Learning a binding site by trial: a small helical binder on a DUF4157 domain

The target is a DUF4157 domain-containing protein from Chloroflexota, and the sequence shown may be one domain of it. The binder is an 84-residue minibinder.

Target sequence: MQKNWIGNIPNANLKDYQRGRLYSAEEACLWGELEILSPKQVEDIIYKISQWAEINPPKLILEGNSIAYATADTICLPIPITRTMLFVAHEMSHVINYNGKNADHHGKYFAGTYLDVVKEFVAENTYYNLKKTFDFYKVKYFK

Starting binder sequence: GYKEIEKKRDELFDEYMKVVDDPEMGSEEKIKLLEEYKKKGNEIMDELNKAAPDDKYDELVMKIRQLIKSMQFMIVRERRKLEQ

This is the structural model for those sequences.
Amino acid sequence: MQKNWIGNIPNANLKDYQRGRLYSAEEACLWGELEILSPKQVEDIIYKISQWAEINPPKLILEGNSIAYATADTICLPIPITRTMLFVAHEMSHVINYNGKNADHHGKYFAGTYLDVVKEFVAENTYYNLKKTFDFYKVKYFK
Amino acid sequence: GYKEIEKKRDELFDEYMKVVDDPEMGSEEKIKLLEEYKKKGNEIMDELNKAAPDDKYDELVMKIRQLIKSMQFMIVRERRKLEQ
């Protein structure tokens, strides 16, 4: 887990200045996204997001006793909470971010991508709520 | 130390997964067990905080916090099933 986290994450030394604020903002929205996706549903949505973002679909890992994580080519969703649409959107935003020029962990490019993925694949209402909490917690995002 | 606390977290994770994955357990029983497990998770977190954490403890902190959050999420989800 920790080894995969480091090995396939570009800009590993870049400081992740807004991670805490971003986690606070998304937790405020988590309780509106309670449906847990089946493995097939997770695989299908990852493929759709990958096609939309024009990236190769990442390898999907649905087991283990770790936290959820993503790299440029892997997404791990080990427990039921990590298989909700908001969690999937968060981790796929990492995959997109790490395949782009502006890989910044939870920086403004990640946050902008996250909003885009939520708007396109989760729900318009969830997008507005997430954007509202980003603004409240001072999370910067590229428009 | 770190390994002892990690073992406690991993054991709690296994118990949690057995409850969450049980298709025959009703929502009221699941909620009761998940509340108990959440209390145990908080106790493990308290133990970790007393151990004076450093860089290597940050990963374990995140693992325990995610587990506790997952328990609360499932409690909310099960409660909504009972309200239908």
């Amino acid at each position: 887990m920790q080894k995969n986290w480091i090995g396939n994450i570009p800009n590993a030394n870049l400081k992740d200045y807004q991670r805490g604020r971003l986690y606070s903002a998304e937790e405020a929205c988590l309780w509106g996204e309670l449906e847990i996706l089946s493995p097939k549903q997770v695989e299908d949505i990852i493929y759709k997001i990958s096609q939309w973002a024009e990236i190769n679909p990442p390898k999907l890992i649905l087991e283990g006793n770790s936290i959820a994580y993503a790299t440029a080519d892997t997404i791990c969703l080990p427990i039921p909470i990590t298989r909700t649409m908001l969690f999937v959107a968060h981790e796929m935003s990492h995959v997109i971010n790490y395949n782009g020029k502006n890989a910044d962990h939870h920086g403004k490019y990640f946050a902008g991508t996250y909003l885009d993925v939520v708007k396109e694949f989760v729900a318009e209402n969830t997008y507005y709520n997430l954007k509202k909490t980003f603004d409240f917690y001072k999370v910067k995002y590229f428009k | 130390g770190y390994k002892e606390i990690e073992k406690k977290r991993d054991e709690l994770f296994d118990e949690y997964m057995k409850v969450v994955d049980d298709p025959e357990m009703g929502s009221e029983e699941k909620i009761k067990l998940l509340e108990e497990y959440k209390k145990k998770g908080n106790e493990i977190m308290d133990e970790l905080n007393k151990a004076a954490p450093d860089d290597k403890y940050d990963e374990l902190v995140m693992k325990i916090r995610q587990l506790i959050k997952s328990m609360q999420f499932m409690i909310v989800r099960e409660r909504r099933k009972l309200e239908q």

The site on the target combines helix residues, among them E27, L30, W31, P80 and I81, with loop residues such as L34, I36, N65, I67 and A68. It is largely greasy, with polar backbone exposed at L34, N65 and A68. In the starting design, binder helix 1 faces the target's N65 and P80, while binder helix 3 runs along I67, I81, W31 and L34. Nothing here was measured in a laboratory: structures and outcomes alike are computed. Each trial changes the best design so far, and a variant takes over that role only if it is predicted to bind better.

Trial 1. Real talk, is R77→H, near the end of binder helix 3, bad news for binding? Result: No, it's neutral news; predicted binding is about the same, and the best design so far keeps R77. The arginine side chain hydrogen-bonds to the backbone of the target's L34 and rests against I36. Histidine keeps only the I36 contact. Its shorter reach may explain the missing bond, though losing it seems to cost little overall.

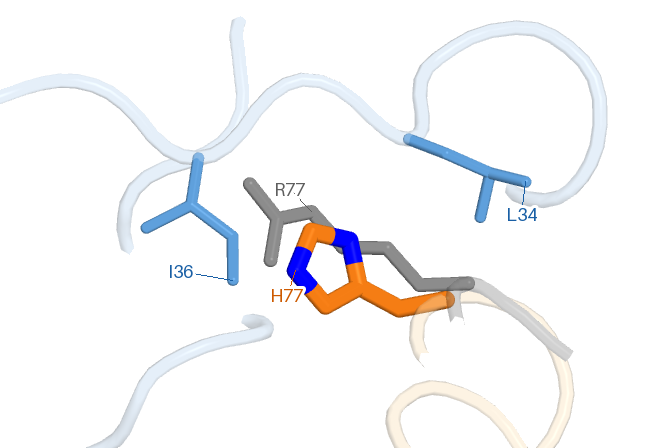
Close-up of R77→H with the target's L34 and I36; the old side chain is gray, the new one orange and the target's residues blue. Dashes in these pictures mark polar contacts in a single prediction; a bond that most other predictions lack is treated as absent in the text.

Trial 2. Does the R9→K/K69→R variant, with one replacement in helix 1 and one in helix 3, outperform the best design so far? Result: No, it is predicted to underperform, and it is set aside. R9 hydrogen-bonds to the backbone of the target's N65; K69 forms a salt bridge with E27 and lies against L30 and I81. Neither new side chain is placed reliably by the model. Both replacements preserve positive charge, so charge alone doesn't account for the loss, and the pair can't be separated.

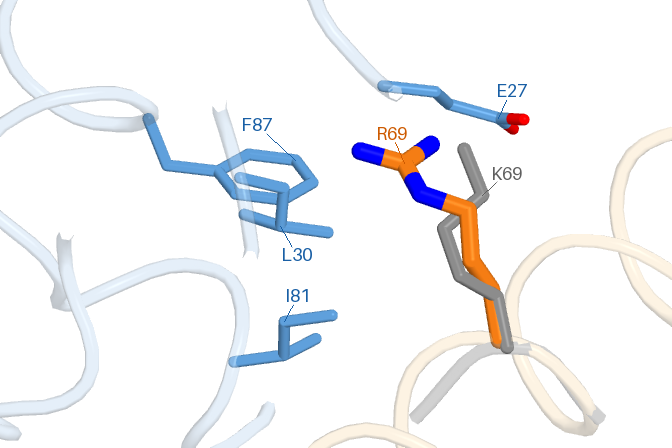
Close-up of K69→R, laid onto the earlier design's pose, with the target's E27, L30, I81 and F87.

Trial 3. What does F13→H/E59→Y/Q66→E, one replacement in helix 1 and two in helix 3, do to the binder's affinity for the target? Result: It raises the predicted affinity, and all three replacements are carried forward. H13 still touches the target's N65 but gives up I79. Residue 59 moves from M1 to a broader contact with Q2, W5 and I67. E66 keeps what Q66 had: contact with I67 and a hydrogen bond to the backbone of A68. The larger aromatic surface at 59 may help, but the trial doesn't show which replacement matters.

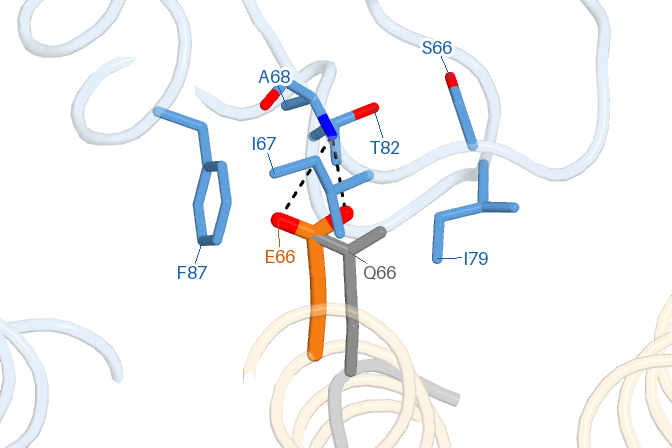
Close-up of Q66→E with the target's S66, I67, A68, I79, T82 and F87.

Trial 4. Does the E66→H/F73→W variant, both replacements in helix 3, weaken or strengthen the association of the binder with the target? Result: It weakens it, by prediction, and E66 and F73 stay. H66 still meets the target's I67 but loses the hydrogen bond to the backbone of A68. F73 touches W31, L34, I36, I81 and T84, whereas W73 reaches only L30 and I81, and the whole pose shifts. Tryptophan's extra bulk may fit poorly here, though either replacement could be responsible.

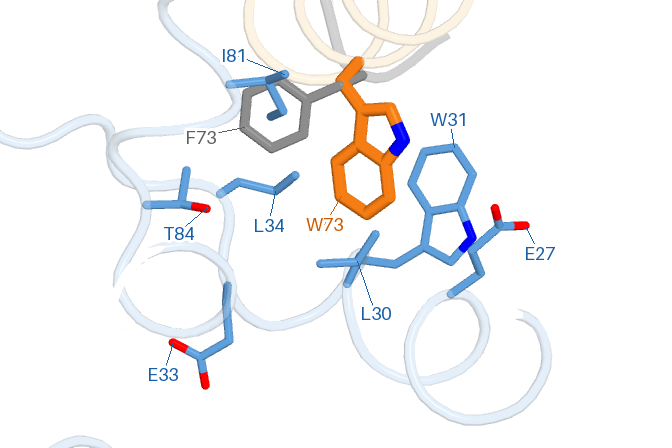
Close-up of F73→W with the target's E27, L30, W31, E33, L34, I81 and T84.

Trial 5. Real talk, is M74→T, in helix 3, bad news for binding? Result: Yes, predicted binding suffers, and M74 stays. The methionine sits against the target's I36; the threonine has no dependable placement. A likely reason is that threonine is smaller and more polar, so it offers less greasy surface to a greasy neighbor.

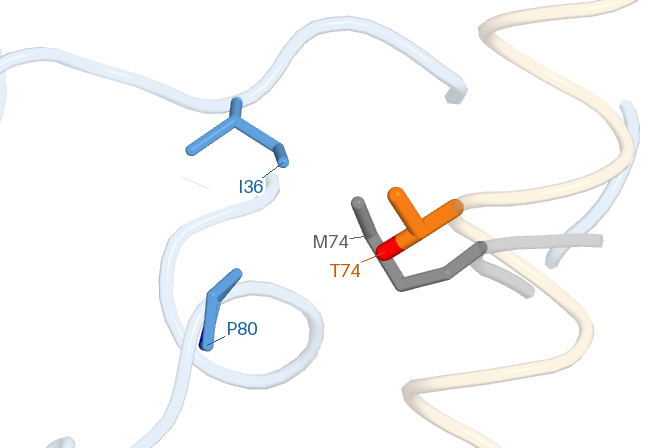
Close-up of M74→T with the target's I36 and P80.

Trial 6. Does the R65→M/F73→W variant, again with both replacements in helix 3, outperform the best design so far? Result: No, it is predicted to underperform by a wide margin, and it is dropped. R65 has no lasting contact with the target, while F73 touches W31, L34, I36, I81 and T84. Neither replacement settles into a trustworthy position. Tryptophan at 73 again accompanies a loss, which fits the idea that it is too bulky, but it has yet to be tried alone.

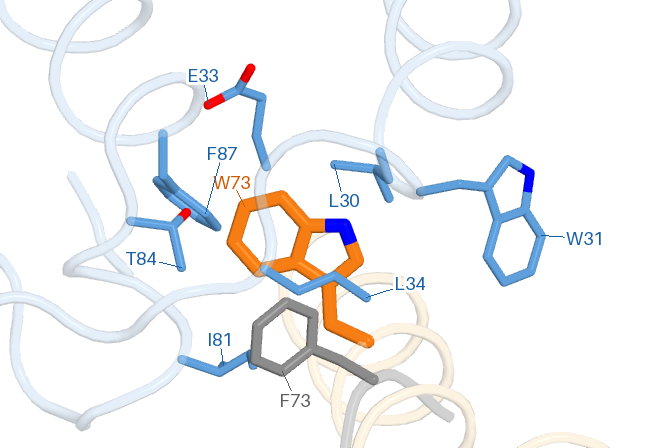
Close-up of F73→W, here paired with R65→M, with the target's L30, W31, E33, L34, I81, T84 and F87.

Trial 7. What does D55→F, in the loop before helix 3, do to the binder's affinity for the target? Result: Nothing meaningful; the predicted affinity holds steady, and D55 stays. Neither the aspartate nor the phenylalanine makes a lasting contact with the target. That probably explains why even so drastic a change of character matters little.

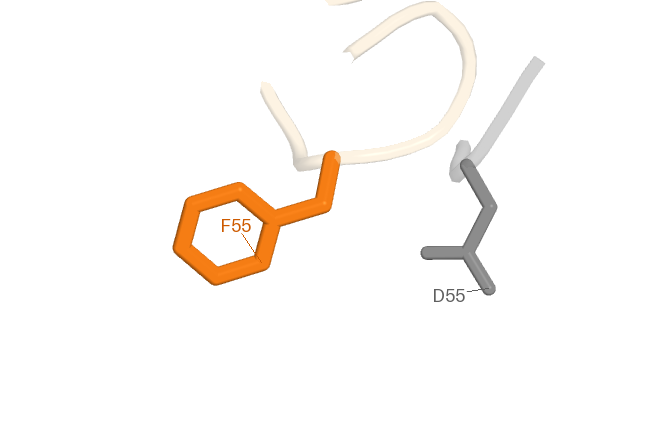
Close-up of D55→F, with the old binder laid onto the new pose and no target residue near enough to be drawn.

Trial 8. Does the R9→G/E66→K variant, spanning helices 1 and 3, weaken or strengthen the association of the binder with the target? Result: It is predicted to weaken it greatly, and it goes no further. R9 hydrogen-bonds to the backbone of the target's N65, and E66 does the same with A68 while touching I67. Glycine has no side chain to make the first bond, and lysine reverses the charge at 66. Either could hurt, and the two can't be told apart.

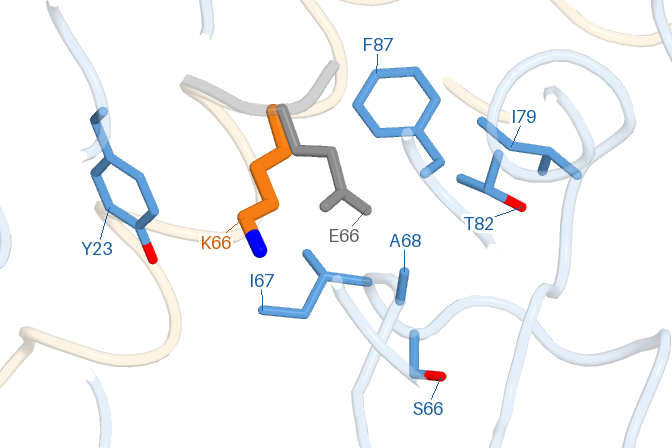
Close-up of E66→K with the target's Y23, S66, I67, A68, I79, T82 and F87.

Trial 9. Real talk, is Y59→D/E66→D, both in helix 3, bad news for binding? Result: Yes, predicted binding suffers badly, and Y59 and E66 stay. Y59 lies against the target's Q2, W5 and I67, and E66 holds I67 and the backbone of A68. Neither aspartate is placed with confidence. At 59 an aromatic ring gives way to a small charged group; at 66 the charge survives on a shorter side chain. The shares of blame remain unknown.

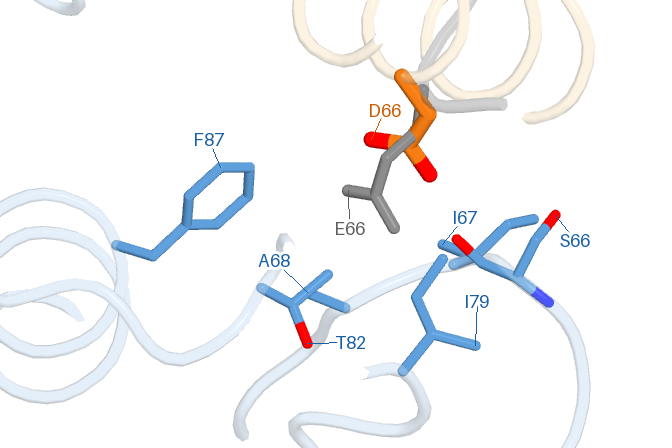
Close-up of E66→D with the target's S66, I67, A68, I79, T82 and F87.

Trial 10. Does the D10→N/K69→G/R80→S variant, with one replacement in helix 1 and two in helix 3, outperform the best design so far? Result: No, it is predicted to fall far short, and none of the three is kept. D10 makes only marginal contact with the target's N65, K69 lies against I81, and R80 against L34. All three replacements lack a reliable position. Two long side chains are cut down at once, which may strip away contact surface, but no single replacement can be blamed.

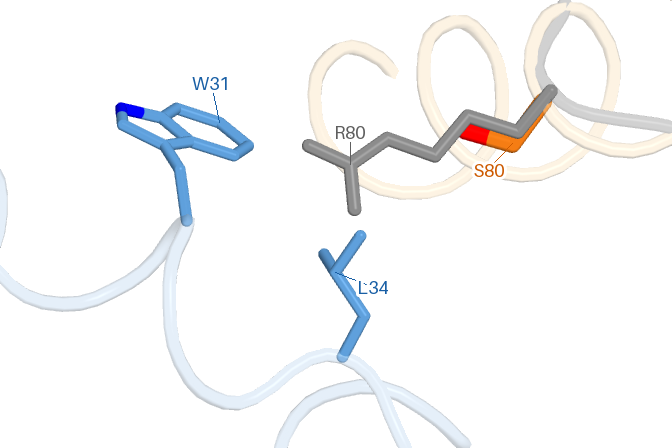
Close-up of R80→S, laid onto the earlier design's pose, with the target's W31 and L34.

Trial 11. What does R77→Q, in helix 3, do to the binder's affinity for the target? Result: It raises the predicted affinity by a large step, and Q77 is carried forward. Glutamine keeps both of arginine's contacts: the hydrogen bond to the backbone of the target's L34 and the touch on I36. Elsewhere, Y16 now meets P80, E66 meets T82, and K69 forms a salt bridge with E27. An uncharged polar side chain evidently suffices for the modelled bond, but the contacts at 77 don't explain so large a gain.

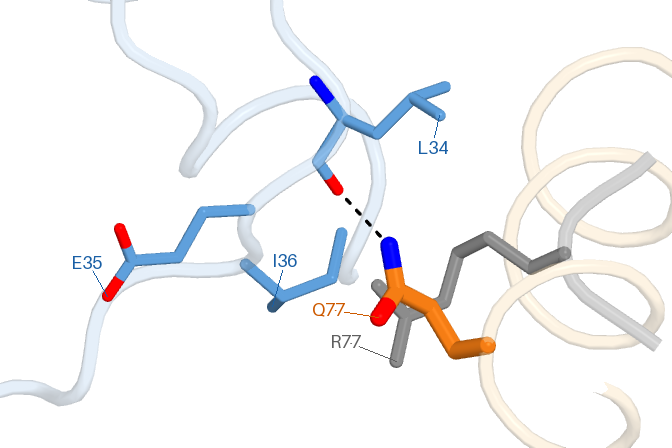
Close-up of R77→Q with the target's L34, E35 and I36.

Trial 12. Does the Y59→F variant, in helix 3, weaken or strengthen the association of the binder with the target? Result: It weakens it severely, by prediction, and Y59 stays. Both side chains touch the target's W5 and I67, so the local contacts don't explain the drop. Contacts do vanish elsewhere: Y16 with P80, M62 with I67, and E66 with T82. The replacement removes only a hydroxyl, which suggests that the ring alone isn't enough here.

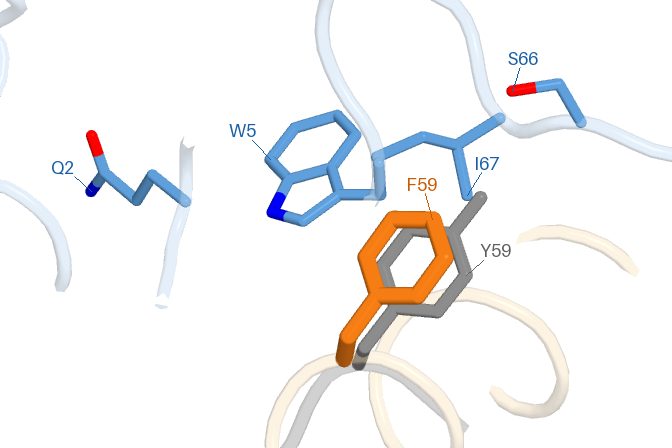
Close-up of Y59→F with the target's Q2, W5, S66 and I67.

Trial 13. Real talk, is K69→L/F73→L, both in helix 3, bad news for binding? Result: Yes, predicted binding suffers heavily, and K69 and F73 stay. L69 gives up the salt bridge with the target's E27, though it touches E27, L30 and W31. L73 keeps L34 and I81 but loses L30, W31 and T84. The pose shifts: binder D55 now pairs with the target's R19, while R9 and H13 lose N65. Losing the charge at 69 may contribute, but this trial can't isolate it.

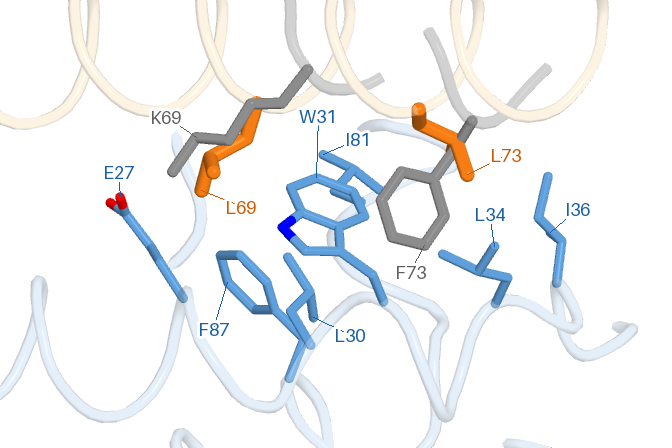
Close-up of K69→L and F73→L with the target's E27, L30, W31, L34, I36, I81 and F87.

Trial 14. Does the F73→L/V76→I variant, both replacements in helix 3, outperform the best design so far? Result: Yes, it is predicted to outperform it, and both replacements are carried forward. L73 touches the target's W31, L34, I36 and I81, trading away L30 and T84 for I36. I76 rests firmly on W31, where V76 had only a marginal contact, and V20 gains P80. Isoleucine's slightly larger greasy surface may help against W31, but the pair shares the credit. Leucine at 73 is therefore acceptable in this company, which throws more suspicion on K69→L in the previous trial.

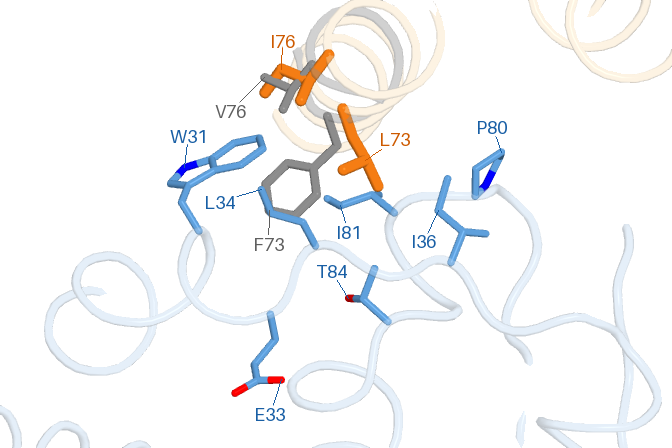
Close-up of F73→L and V76→I with the target's W31, E33, L34, I36, P80, I81 and T84.

Trial 15. What does M17→H, in helix 1, do to the binder's affinity for the target? Result: It lowers the predicted affinity sharply, and M17 stays. Methionine sits against the target's I79 and P80; histidine makes only slight contact with P78 and I79. R9 gains a hydrogen bond to N65, but H13 loses its bond to the backbone of G64, V20 loses P80 and L73 loses W31. A more polar ring probably suits this greasy patch less well.

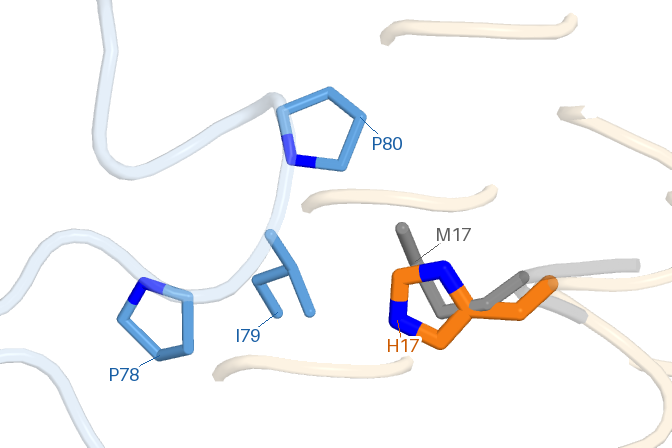
Close-up of M17→H with the target's P78, I79 and P80.

Trial 16. Does the R9→F/Y59→E variant, spanning helices 1 and 3, weaken or strengthen the association of the binder with the target? Result: It is predicted to weaken it greatly, and R9 and Y59 stay. R9 hydrogen-bonds to the backbone of the target's N65, and Y59 lies against I67. Neither replacement has a well-defined position. Phenylalanine can't make a side-chain hydrogen bond, and glutamate puts charge beside a greasy residue; either or both may matter.

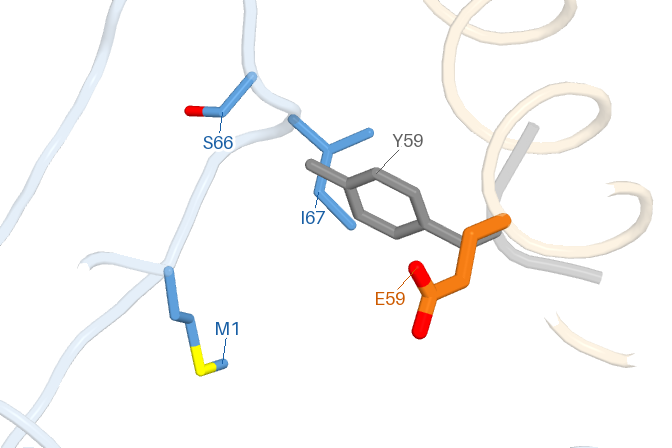
Close-up of Y59→E, laid onto the earlier design's pose, with the target's M1, S66 and I67.

Trial 17. Real talk, is Y57→Q/L73→R, one in the loop and one in helix 3, bad news for binding? Result: Yes, predicted binding suffers badly, and Y57 and L73 stay. Y57 touches the target's G20 and Y23 and hydrogen-bonds to S24 and the backbone of G20. L73 sits among W31, L34, I36 and I81. The model places neither replacement securely. A charged arginine is an unlikely match for that greasy group, but the loss of Y57 may count as well.

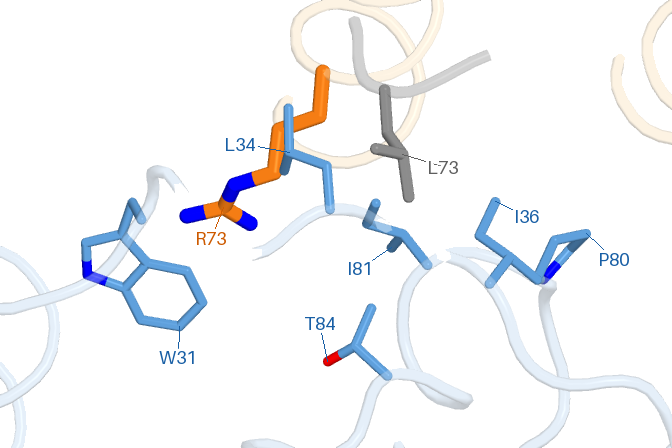
Close-up of L73→R with the target's W31, L34, I36, P80, I81 and T84.

Trial 18. Does the Q72→W variant, in helix 3, outperform the best design so far? Result: No, it is predicted to underperform by a wide margin, and Q72 stays. Glutamine has only a glancing contact with the target's W31, and tryptophan an equally slight one with E27. Meanwhile L73 and I76 both lose W31. The much larger side chain may disturb its neighbors, since its own contacts explain little.

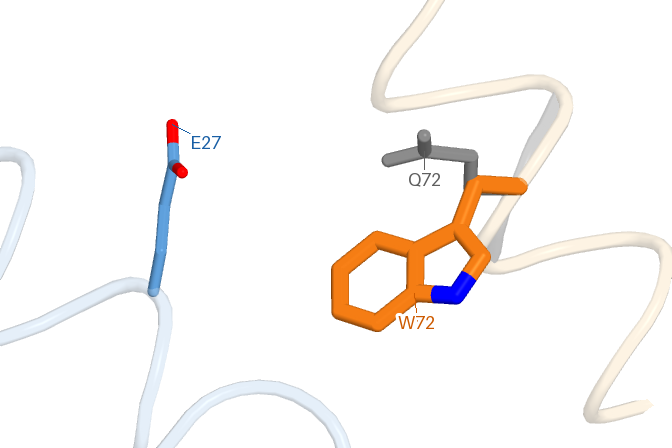
Close-up of Q72→W, with the old binder laid onto the new pose and the target's E27 drawn.

The best design overall is the one from trial 14. It differs from the start by F13→H, E59→Y, Q66→E, F73→L, V76→I and R77→Q, and is predicted to bind far better than the starting design.

Final binder sequence: GYKEIEKKRDELHDEYMKVVDDPEMGSEEKIKLLEEYKKKGNEIMDELNKAAPDDKYDYLVMKIRELIKSMQLMIIQERRKLEQ

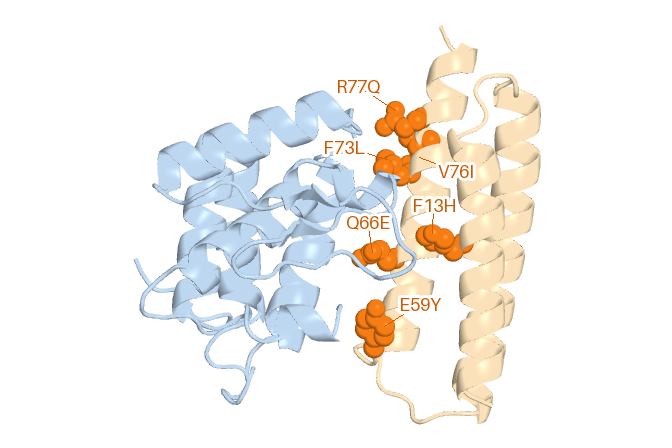
The whole final complex, with the target pale blue, the binder pale orange and the side chains that differ from the start shown as orange spheres.

What does this target want from a binder? The predictions favor a greasy core on helix 3, with leucine at 73 and isoleucine at 76 against the target's W31, L34, I36 and I81. Phenylalanine also served at 73, but tryptophan and arginine there came only with losses, always beside another replacement. Methionine is favored at 17 and 74, near P80; a polar replacement at either, tried alone, was predicted to hurt.

Around this core, polar side chains need to match particular partners. Glutamine at 77 is the clearest gain, keeping the bond to the backbone of L34. Tyrosine is favored at 59, where even phenylalanine fell far short. Glutamate at 66 reaches the backbone of A68, R9 that of N65, and K69 pairs with E27. Every replacement of these last three from the best design of the moment, apart from Q66→E, came with a loss, but always in combination, so their individual weight is uncertain. The same caution applies to Y57.

The predictions advise against adding bulk at 72, even though Q72 itself touches little. By contrast, position 55 tolerated a drastic change, so it looks like a poor place to seek affinity.